Interface mutations in a nanobody against a Leptospira DUF7660 protein

A surface that mixes carboxylates with exposed aromatic and aliphatic side chains poses a chemical problem: a binder must cover the nonpolar groups without burying charges that have no partner. The target here, a DUF7660 domain-containing protein from Leptospira, presented such a surface to a nanobody. All structures were computed, and changes in binding reflect a model's assessment of each interface rather than measurements.

Target sequence: MERKNVKSKKEFKLFLMELIEDYRQNKEMWECCDIETFLENILVYSEDIIGFYRNSNLDLNPEIASWQLFADILCGARIYE

Starting nanobody sequence: EVQLVESGGGVVQPGGSLRLSCAASGFTSSIRRMYWYRQAAGIERELIASILRGDRTEYVDSVKGRFTISRDNSENTMYLQMNSLRAEDTGLYYCAKYGIPTLEELSSGKRSDYWGQGTLVTVSS

This is the structural model for those sequences.
């Protein structure tokens, strides 16, 4: 699932549709099997996501809410626990 | 950067006890999942214990009731208390934590783990 720019509500909806499809087709690659575990992954990754931006040389401030931040947190929560 | 250092391994007789430590740096352990693995000679590494957010713990059946995983968030240290040790517990013990994903790992769905160097536990008379 390739990272794309998500700068609007419309683009975030498209991202969510892609995320649902990724779960359906690649469920074995997700490191969580239930909603509680996925929510916990969201919590942990939201705390650590500044490391992702720093390591990837992406200029995004995770202290400021944005559609891109929410998409990036959800995408990482698939595999970050 | 994330670093994990195991200590506390040694030689012990059957029925004995050891306490392993995993000193962690480069992240906060209070909000992260951490794991103990072991590896006997000629065998793949085996996950044996997990500590989760809120200090929930999970164990494989072979160690349940004998091993206890815990952590001290003020010291950024995870522990494995091993009681009633048996010869089959002999092996190299690793602590582990999953790393922050790269762009490539997010795309592929693969992840990389951080591992310590391991600490050797030998159970023999």
């Amino acid at each position: 699932m390739e990272r794309k720019n998500v700068k609007s509500k419309k683009e975030f909806k498209l991202f969510l549709m892609e995320l649902i499809e990724d779960y359906r087709q690649n469920k074995e690659m997700w490191e969580c099997c239930d909603i509680e575990t996925f929510l916990e992954n969201i919590l942990v990754y939201s705390e650590d996501i500044i490391g992702f931006y720093r390591n990837s040389n992406l200029d995004l401030n995770p202290e400021i809410a944005s559609w891109q931040l929410f998409a990036d947190i959800l995408c990482g929560a698939r595999i970050y626990e | 950067e994330v670093q994990l250092v195991e200590s506390g391994g040694g030689v012990v007789q059957p029925g004995g006890s050891l306490r392993l430590s995993c000193a962690a740096s480069g992240f906060t352990s209070s909000i992260r999942r951490m794991y103990w693995y072991r590896q006997a000679a000629g065998i793949e590494r085996e996950l044996i214990a997990s500590i989760l957010r809120g200090d929930r713990t999970e164990y494989v059946d072979s160690v349940k009731g004998r091993f206890t995983i815990s952590r001290d968030n003020s010291e950024n240290t995870m522990y494995l208390q091993m009681n009633s040790l048996r010869a089959e517990d002999t092996g190299l013990y690793y602590c582990a934590k999953y790393g922050i994903p790269t762009l490539e790992e997010l795309s592929s769905g693969k992840r990389s783990d951080y591992w310590g160097q391991g600490t050797l536990v030998t159970v023999s008379s």

Residues were numbered sequentially along each chain, not by an antibody scheme. Each design was compared with its parent, the best design up to that point, and its mutations were kept only if it ranked higher. Mutated residues always belonged to the binder, and their contact partners to the target.

The first design had leucine in place of Arg53, glutamate in place of Lys97, methionine in place of Pro101 and tyrosine in place of Leu106. Per the model, these mutations probably lowered affinity. In the parent, Arg53 paired with target Glu40, Lys97 hydrogen-bonded to Tyr80, and Pro101 and Leu106 covered a nonpolar patch including Tyr45, Phe52 and Ile79. The variant could not be placed reliably, so the cause remained unclear.

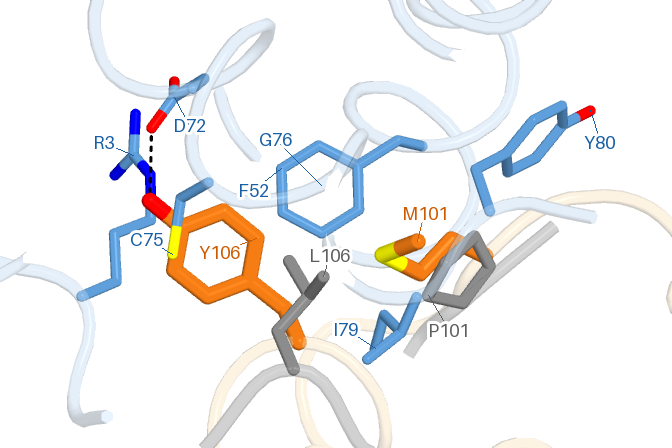
Tyrosine in place of Leu106 and methionine in place of Pro101, with old side chains in gray, new ones in orange and target residues, including Phe52, Ile79 and Tyr80, in blue. Each close-up shows one of several predicted models, with close polar atoms joined by dashes; some don't hold up in repeat predictions, and the text doesn't count them.

The binder bearing serine in place of Arg53 and tryptophan in place of Tyr98 was predicted to engage the target less tightly than the parent. No dependable pose emerged. Serine could not have kept the salt bridge to target Glu40, and the larger indole may have fitted poorly where Tyr98 had rested on Glu81.

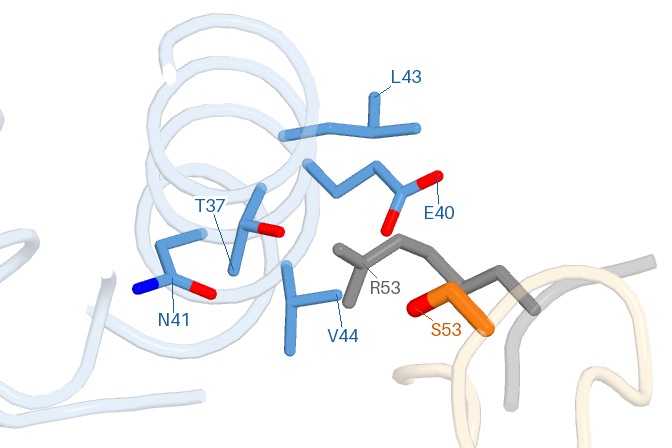
Serine in place of Arg53, with target Glu40, Leu43 and Val44.

With arginine in place of Ile31, leucine in place of Tyr98 and asparagine in place of Ser107, the prediction was better binding. Leu98 lay against target Tyr80 as well as Glu81. Asn107 kept the backbone hydrogen bond to Met1 while adding contact with Glu2 and a hydrogen bond to the Arg3 backbone. Arg31 only grazed Val44, although its neighbor Arg32 gained a salt bridge to target Glu47. The mutations were carried forward together, their separate contributions unknown.

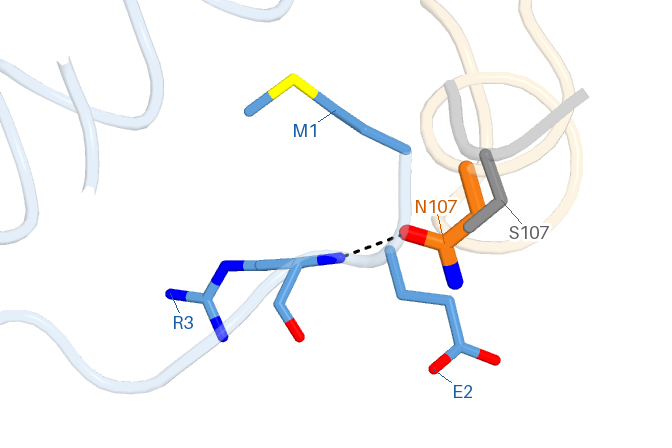
Asparagine in place of Ser107, with target Met1, Glu2 and Arg3.

The next design introduced valine in place of Ile100, aspartate in place of Thr102 and isoleucine in place of Leu103. The computed outcome was an improvement. Val100 gave up target Asp48 but stayed on Gly51, Phe52 and Tyr80, and its backbone hydrogen-bonded to Asn55. Asp102 also met Asn55, and Ile103 added packing against Ser56. This suggested a closer fit of CDR3 around that end of the target helix, and the design became the parent.

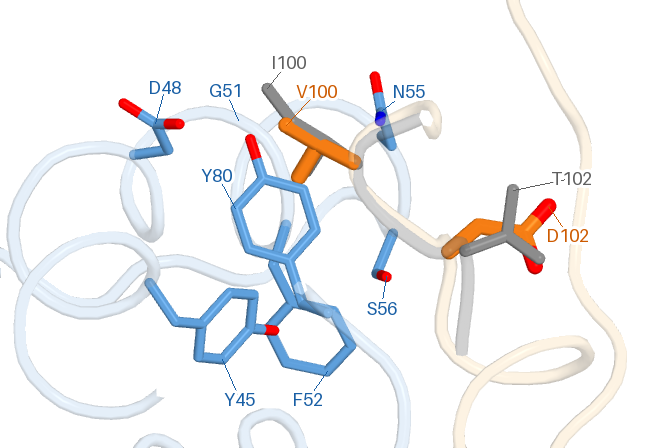
Valine in place of Ile100 and aspartate in place of Thr102, with target Phe52, Asn55 and Tyr80.

According to the model, isoleucine in place of Arg31, lysine in place of Arg33, arginine in place of Gly54 and threonine in place of Asp102 probably reduced affinity. Ile31 left target Leu43, Thr102 only brushed Asn55, and Lys33 retained the salt bridge to Glu81 but not the backbone hydrogen bond. Binder Arg32 also lost its pairing with Glu47 and Asp48. New salt bridges from Arg54 to Glu36 and Glu40 apparently did not compensate.

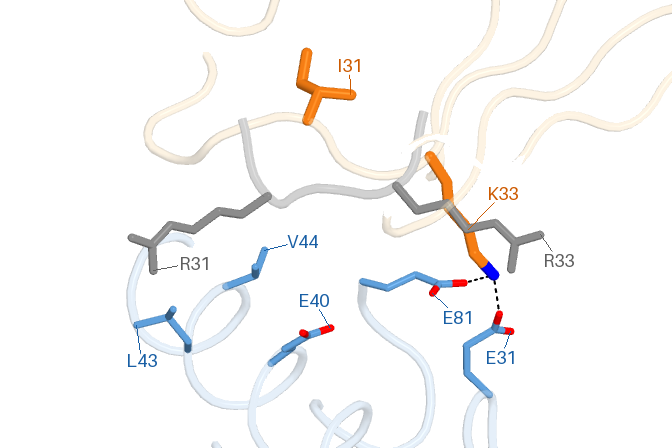
Lysine in place of Arg33 and isoleucine in place of Arg31, with target Leu43, Val44 and Glu81.

A binder carrying tyrosine in place of Arg31, aspartate in place of Lys97, glutamine in place of Gly99 and isoleucine in place of Pro101 was expected to bind far less tightly than the parent. Its position on the target was uncertain. Removing positive charge near an acidic surface may have hurt, as may replacing the glycine and proline that probably shaped CDR3.

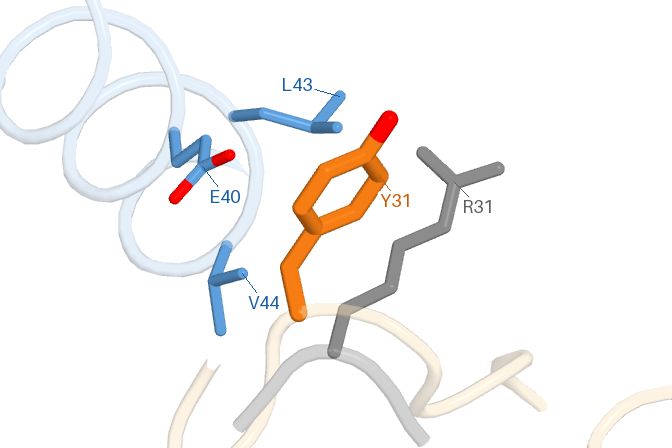
Tyrosine in place of Arg31, with target Glu40, Leu43 and Val44.

For the design with phenylalanine in place of Tyr35, glutamate in place of Arg53 and aspartate in place of Pro101, modelled binding was far worse. No reliable complex was obtained. In the parent's geometry, Glu53 would have faced the like charge of target Glu40, and Asp101 would have brought a carboxylate against the Tyr45 ring, both plausibly unfavorable.

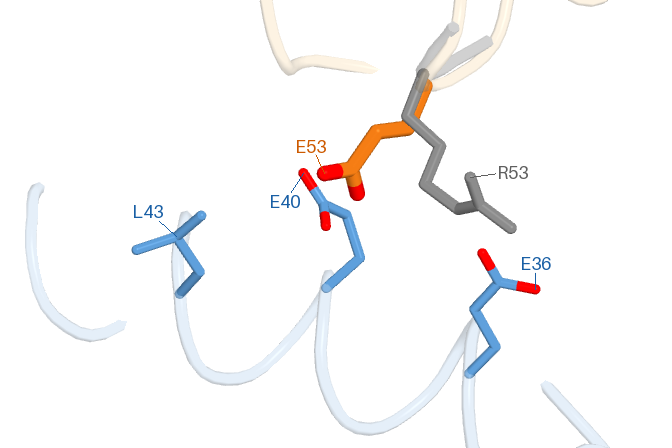
Glutamate in place of Arg53, with the variant laid onto the parent's pose beside target Glu36, Glu40 and Leu43.

Serine was then put in place of Arg33, and glutamate in place of Asn107. The predicted result was a decline. Arg33 had held the target's terminal Glu81 through packing, a salt bridge and a backbone hydrogen bond, whereas serine scarcely reached it. Glu107 preserved the contacts with Met1, Glu2 and Arg3, making position 33 the likelier cause.

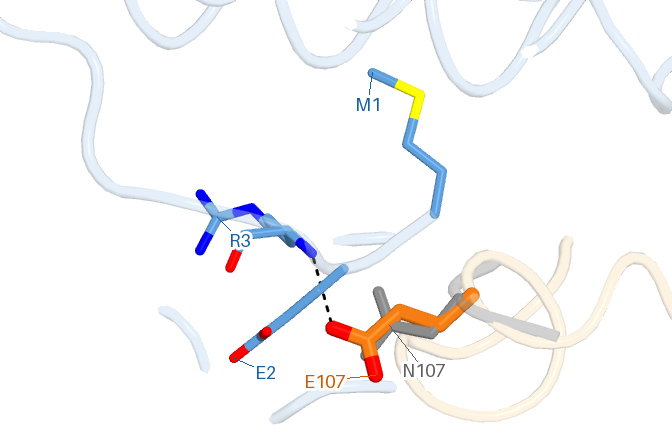
Glutamate in place of Asn107, with target Met1, Glu2 and Arg3.

Per the model, isoleucine in place of Arg31, arginine in place of Lys97, methionine in place of Gly99 and glutamine in place of Asp102 probably lowered affinity greatly. The original residues had touched target Leu43, Tyr80 and Asn55. Methionine may have crowded a space suited to glycine, but without a trustworthy pose the contacts offered no explanation.

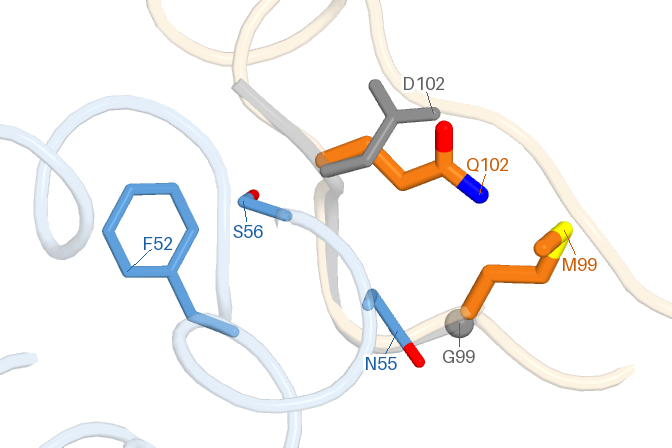
Glutamine in place of Asp102 and methionine in place of Gly99, with target Phe52, Asn55 and Ser56.

The binder with glycine in place of Val100, tyrosine in place of Pro101 and valine in place of Gly109 was computed to hold the target much less tightly than the parent. Its pose was unresolved. Glycine lacked the side chain that had covered target Gly51, Phe52 and Tyr80, and tyrosine may have been too large for proline's place against Tyr45.

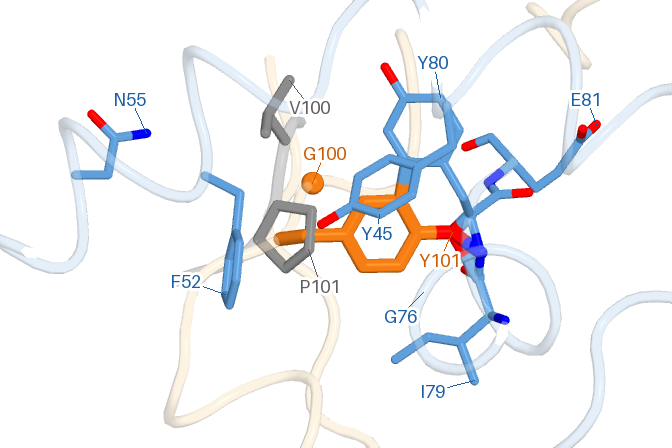
Tyrosine in place of Pro101 and glycine in place of Val100, with target Tyr45, Phe52 and Tyr80.

With isoleucine in place of Thr28, glycine in place of Arg32, tyrosine in place of Arg53 and leucine in place of Gly54, predicted binding was better. Tyr53 settled on target Val44 and Leu54 on Glu40 and Leu43, while binder Arg56 formed a salt bridge with Glu40. Gly32 gave up the bridges to Glu47 and Asp48 but made a backbone hydrogen bond to Tyr80, which binder Lys97 released. Ile28 only skimmed Gly51. Nonpolar coverage of the helix may have outweighed the lost charge pairs, and all four mutations were kept.

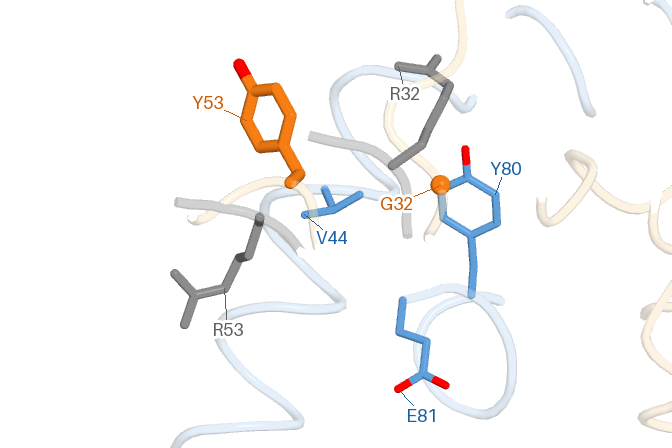
Glycine in place of Arg32 and tyrosine in place of Arg53, with the old binder laid onto the new pose beside target Val44, Tyr80 and Glu81.

Another design placed leucine in place of Ile103, valine in place of Leu106 and serine in place of Asn107. The modelled outcome was a large decline. The binder shifted, with Leu103 leaving target Arg3 and Ser56 for Ile49, Tyr53 and Asp72, and the shorter Val106 missing Phe52. Binder Arg33 lost its salt bridge to Glu81, and binder Tyr53 came off Val44, suggesting that this CDR3 segment helped position the whole interface.

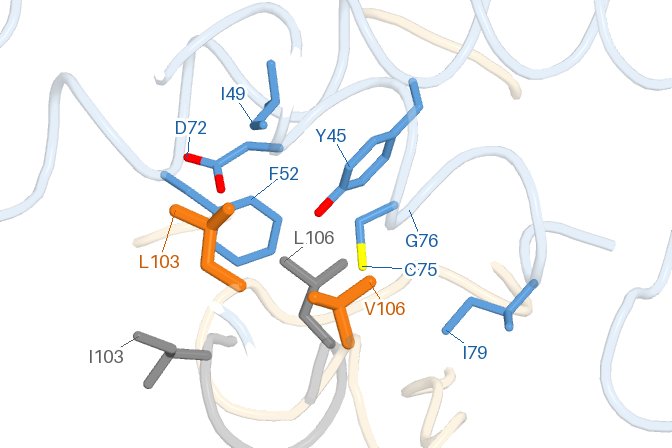
Leucine in place of Ile103 and valine in place of Leu106, with target Ile49, Phe52, Cys75 and Ile79.

By the model's estimate, lysine in place of Leu54, leucine in place of Arg56 and lysine in place of Arg111 probably weakened affinity sharply. Neither Lys54 nor Leu56 kept a stable contact, which removed their packing on target Leu43 and their salt bridge to Glu40, respectively. Lys111 still paired with Glu31 but no longer with Glu81. The order of nonpolar and basic residues in CDR2 seemed to matter.

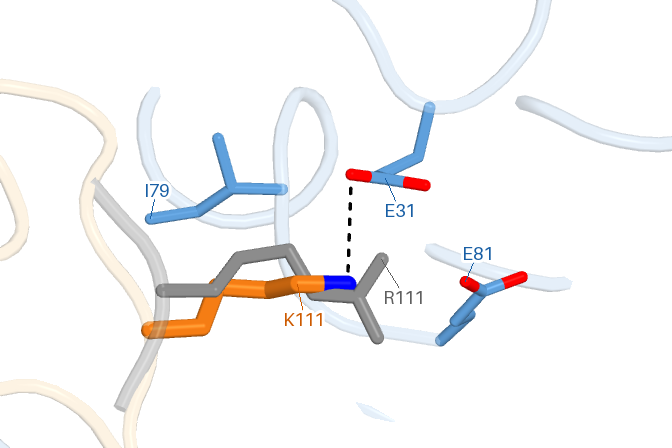
Lysine in place of Arg111, with target Glu31, Ile79 and Glu81.

The binder bearing leucine in place of Arg31, isoleucine in place of Val100 and serine in place of Asn107 was predicted to engage far less tightly than the parent. In that parent, Arg31 lay against target Glu47 and formed a salt bridge with Asp48, whereas leucine merely brushed Val44. Ser107 lost Glu2, while Ile100 kept valine's contacts and added Asp48. Removing arginine from the acidic patch was a plausible main cause.

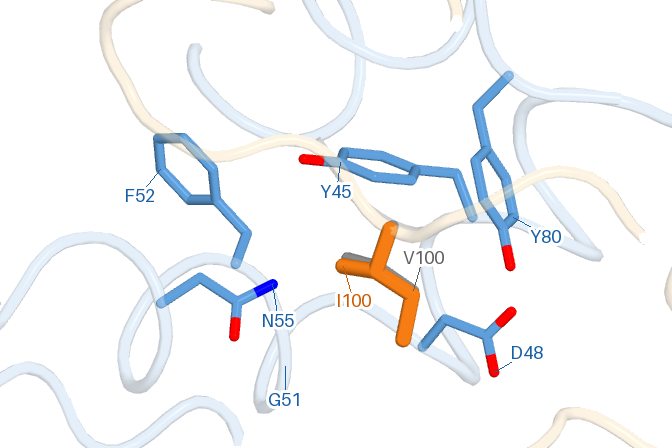
Isoleucine in place of Val100, with target Asp48, Gly51, Phe52 and Tyr80.

For the design with threonine in place of Ile28 and tyrosine in place of Ile103, computed binding was worse. Position 28 made only marginal contact either way. Tyr103 retained target Arg3 and the backbone hydrogen bond to Ser56 but no longer packed against Phe52 or Ser56, suggesting that the ring fitted less well than isoleucine.

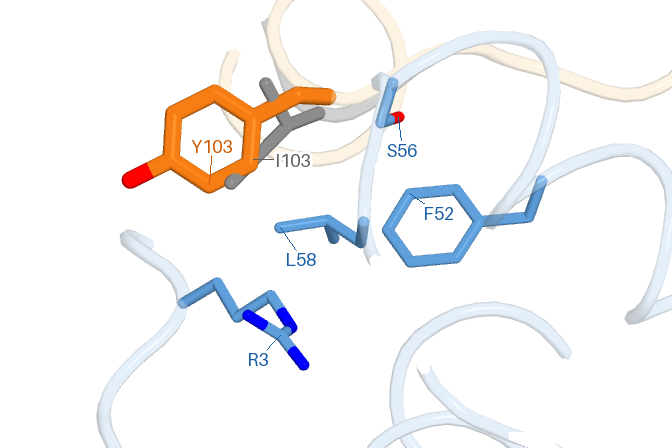
Tyrosine in place of Ile103, with target Arg3, Phe52 and Ser56.

Isoleucine was put in place of Arg31, and tyrosine in place of Leu98. The predicted effect on binding was a decline. Ile31 still touched target Glu47 but lost the Asp48 salt bridge and the backbone hydrogen bonds to Asp48 and Tyr80. Tyr98 kept Glu81 but lost Tyr80, so either reversion could have contributed.

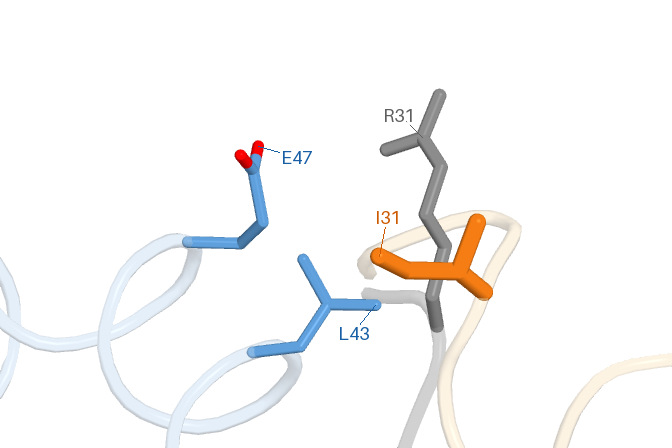
Isoleucine in place of Arg31, with the old binder laid onto the new pose beside target Leu43 and Glu47.

Per the model, serine in place of Leu52 and isoleucine in place of Lys110 probably raised affinity. Leu52 had hardly reached the target, whereas the small, polar serine hydrogen-bonded to Glu40. Ile110 made no lasting contact. Binder Arg31 gained a salt bridge to Glu47, but binder Arg111 lost those to Glu31 and Glu81, so the contacts explained the gain only partly. Both mutations were retained.

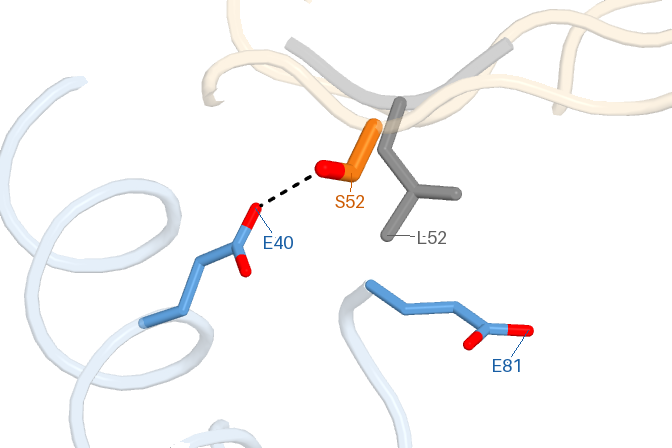
Serine in place of Leu52, with target Glu40 and Glu81.

A binder with isoleucine in place of Arg31, arginine in place of Leu54 and threonine in place of Asp102 was expected to bind much less tightly than the parent. Ile31 stayed against target Val44 and Glu47 but could form no salt bridge. Arg54 lost Glu40 and only grazed Leu43, and Thr102 withdrew from Asn55. Restored salt bridges from binder Arg111 to Glu31 and Glu81 apparently could not offset these losses.

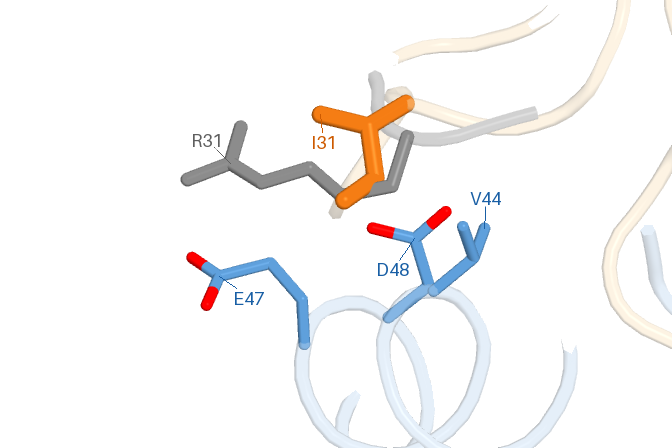
Isoleucine in place of Arg31, with target Val44, Glu47 and Asp48.

The best design overall was the one that introduced Ser52 and Ile110, having inherited Ile28, Arg31, Gly32, Tyr53, Leu54, Leu98, Val100, Asp102, Ile103 and Asn107. It was predicted to bind far better than the starting nanobody, and its interface was modelled with confidence.

Final nanobody sequence: EVQLVESGGGVVQPGGSLRLSCAASGFISSRGRMYWYRQAAGIERELIASISYLDRTEYVDSVKGRFTISRDNSENTMYLQMNSLRAEDTGLYYCAKLGVPDIEELNSGIRSDYWGQGTLVTVSS

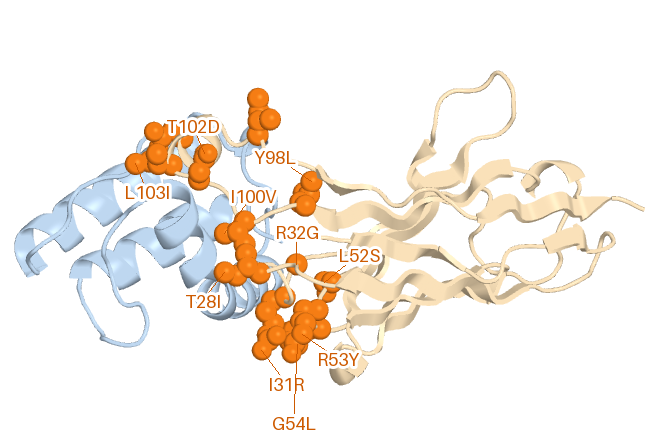
The whole final complex, with the target in pale blue, the binder in pale orange and the side chains that differ from the start as orange spheres.

Because no mutation was tested alone, the preferences at individual positions remained inferences. The predictions favored an aliphatic CDR3 core of Val100, Pro101, Ile103 and Leu106 over target Tyr45, Phe52, Ile79 and Tyr80, accompanied by Leu98. At its edges, they favored binder Asp102 against Asn55 and binder Asn107 along the target's amino terminus. In CDR1, arginine suited position 31, facing target Glu47 and Asp48, and position 33, facing Glu81. In CDR2, Tyr53 and Leu54 covered target Val44 and Leu43, while Ser52 and Arg56 supplied polar partners for Glu40. The predictions disfavored designs that replaced Arg31, Arg33 or Asp102, put a basic residue at 54 or an acidic one at 53, enlarged Ile103, shortened Leu106, or altered Lys97, Gly99 or Pro101. Added salt bridges did not rescue designs that gave up established contacts elsewhere.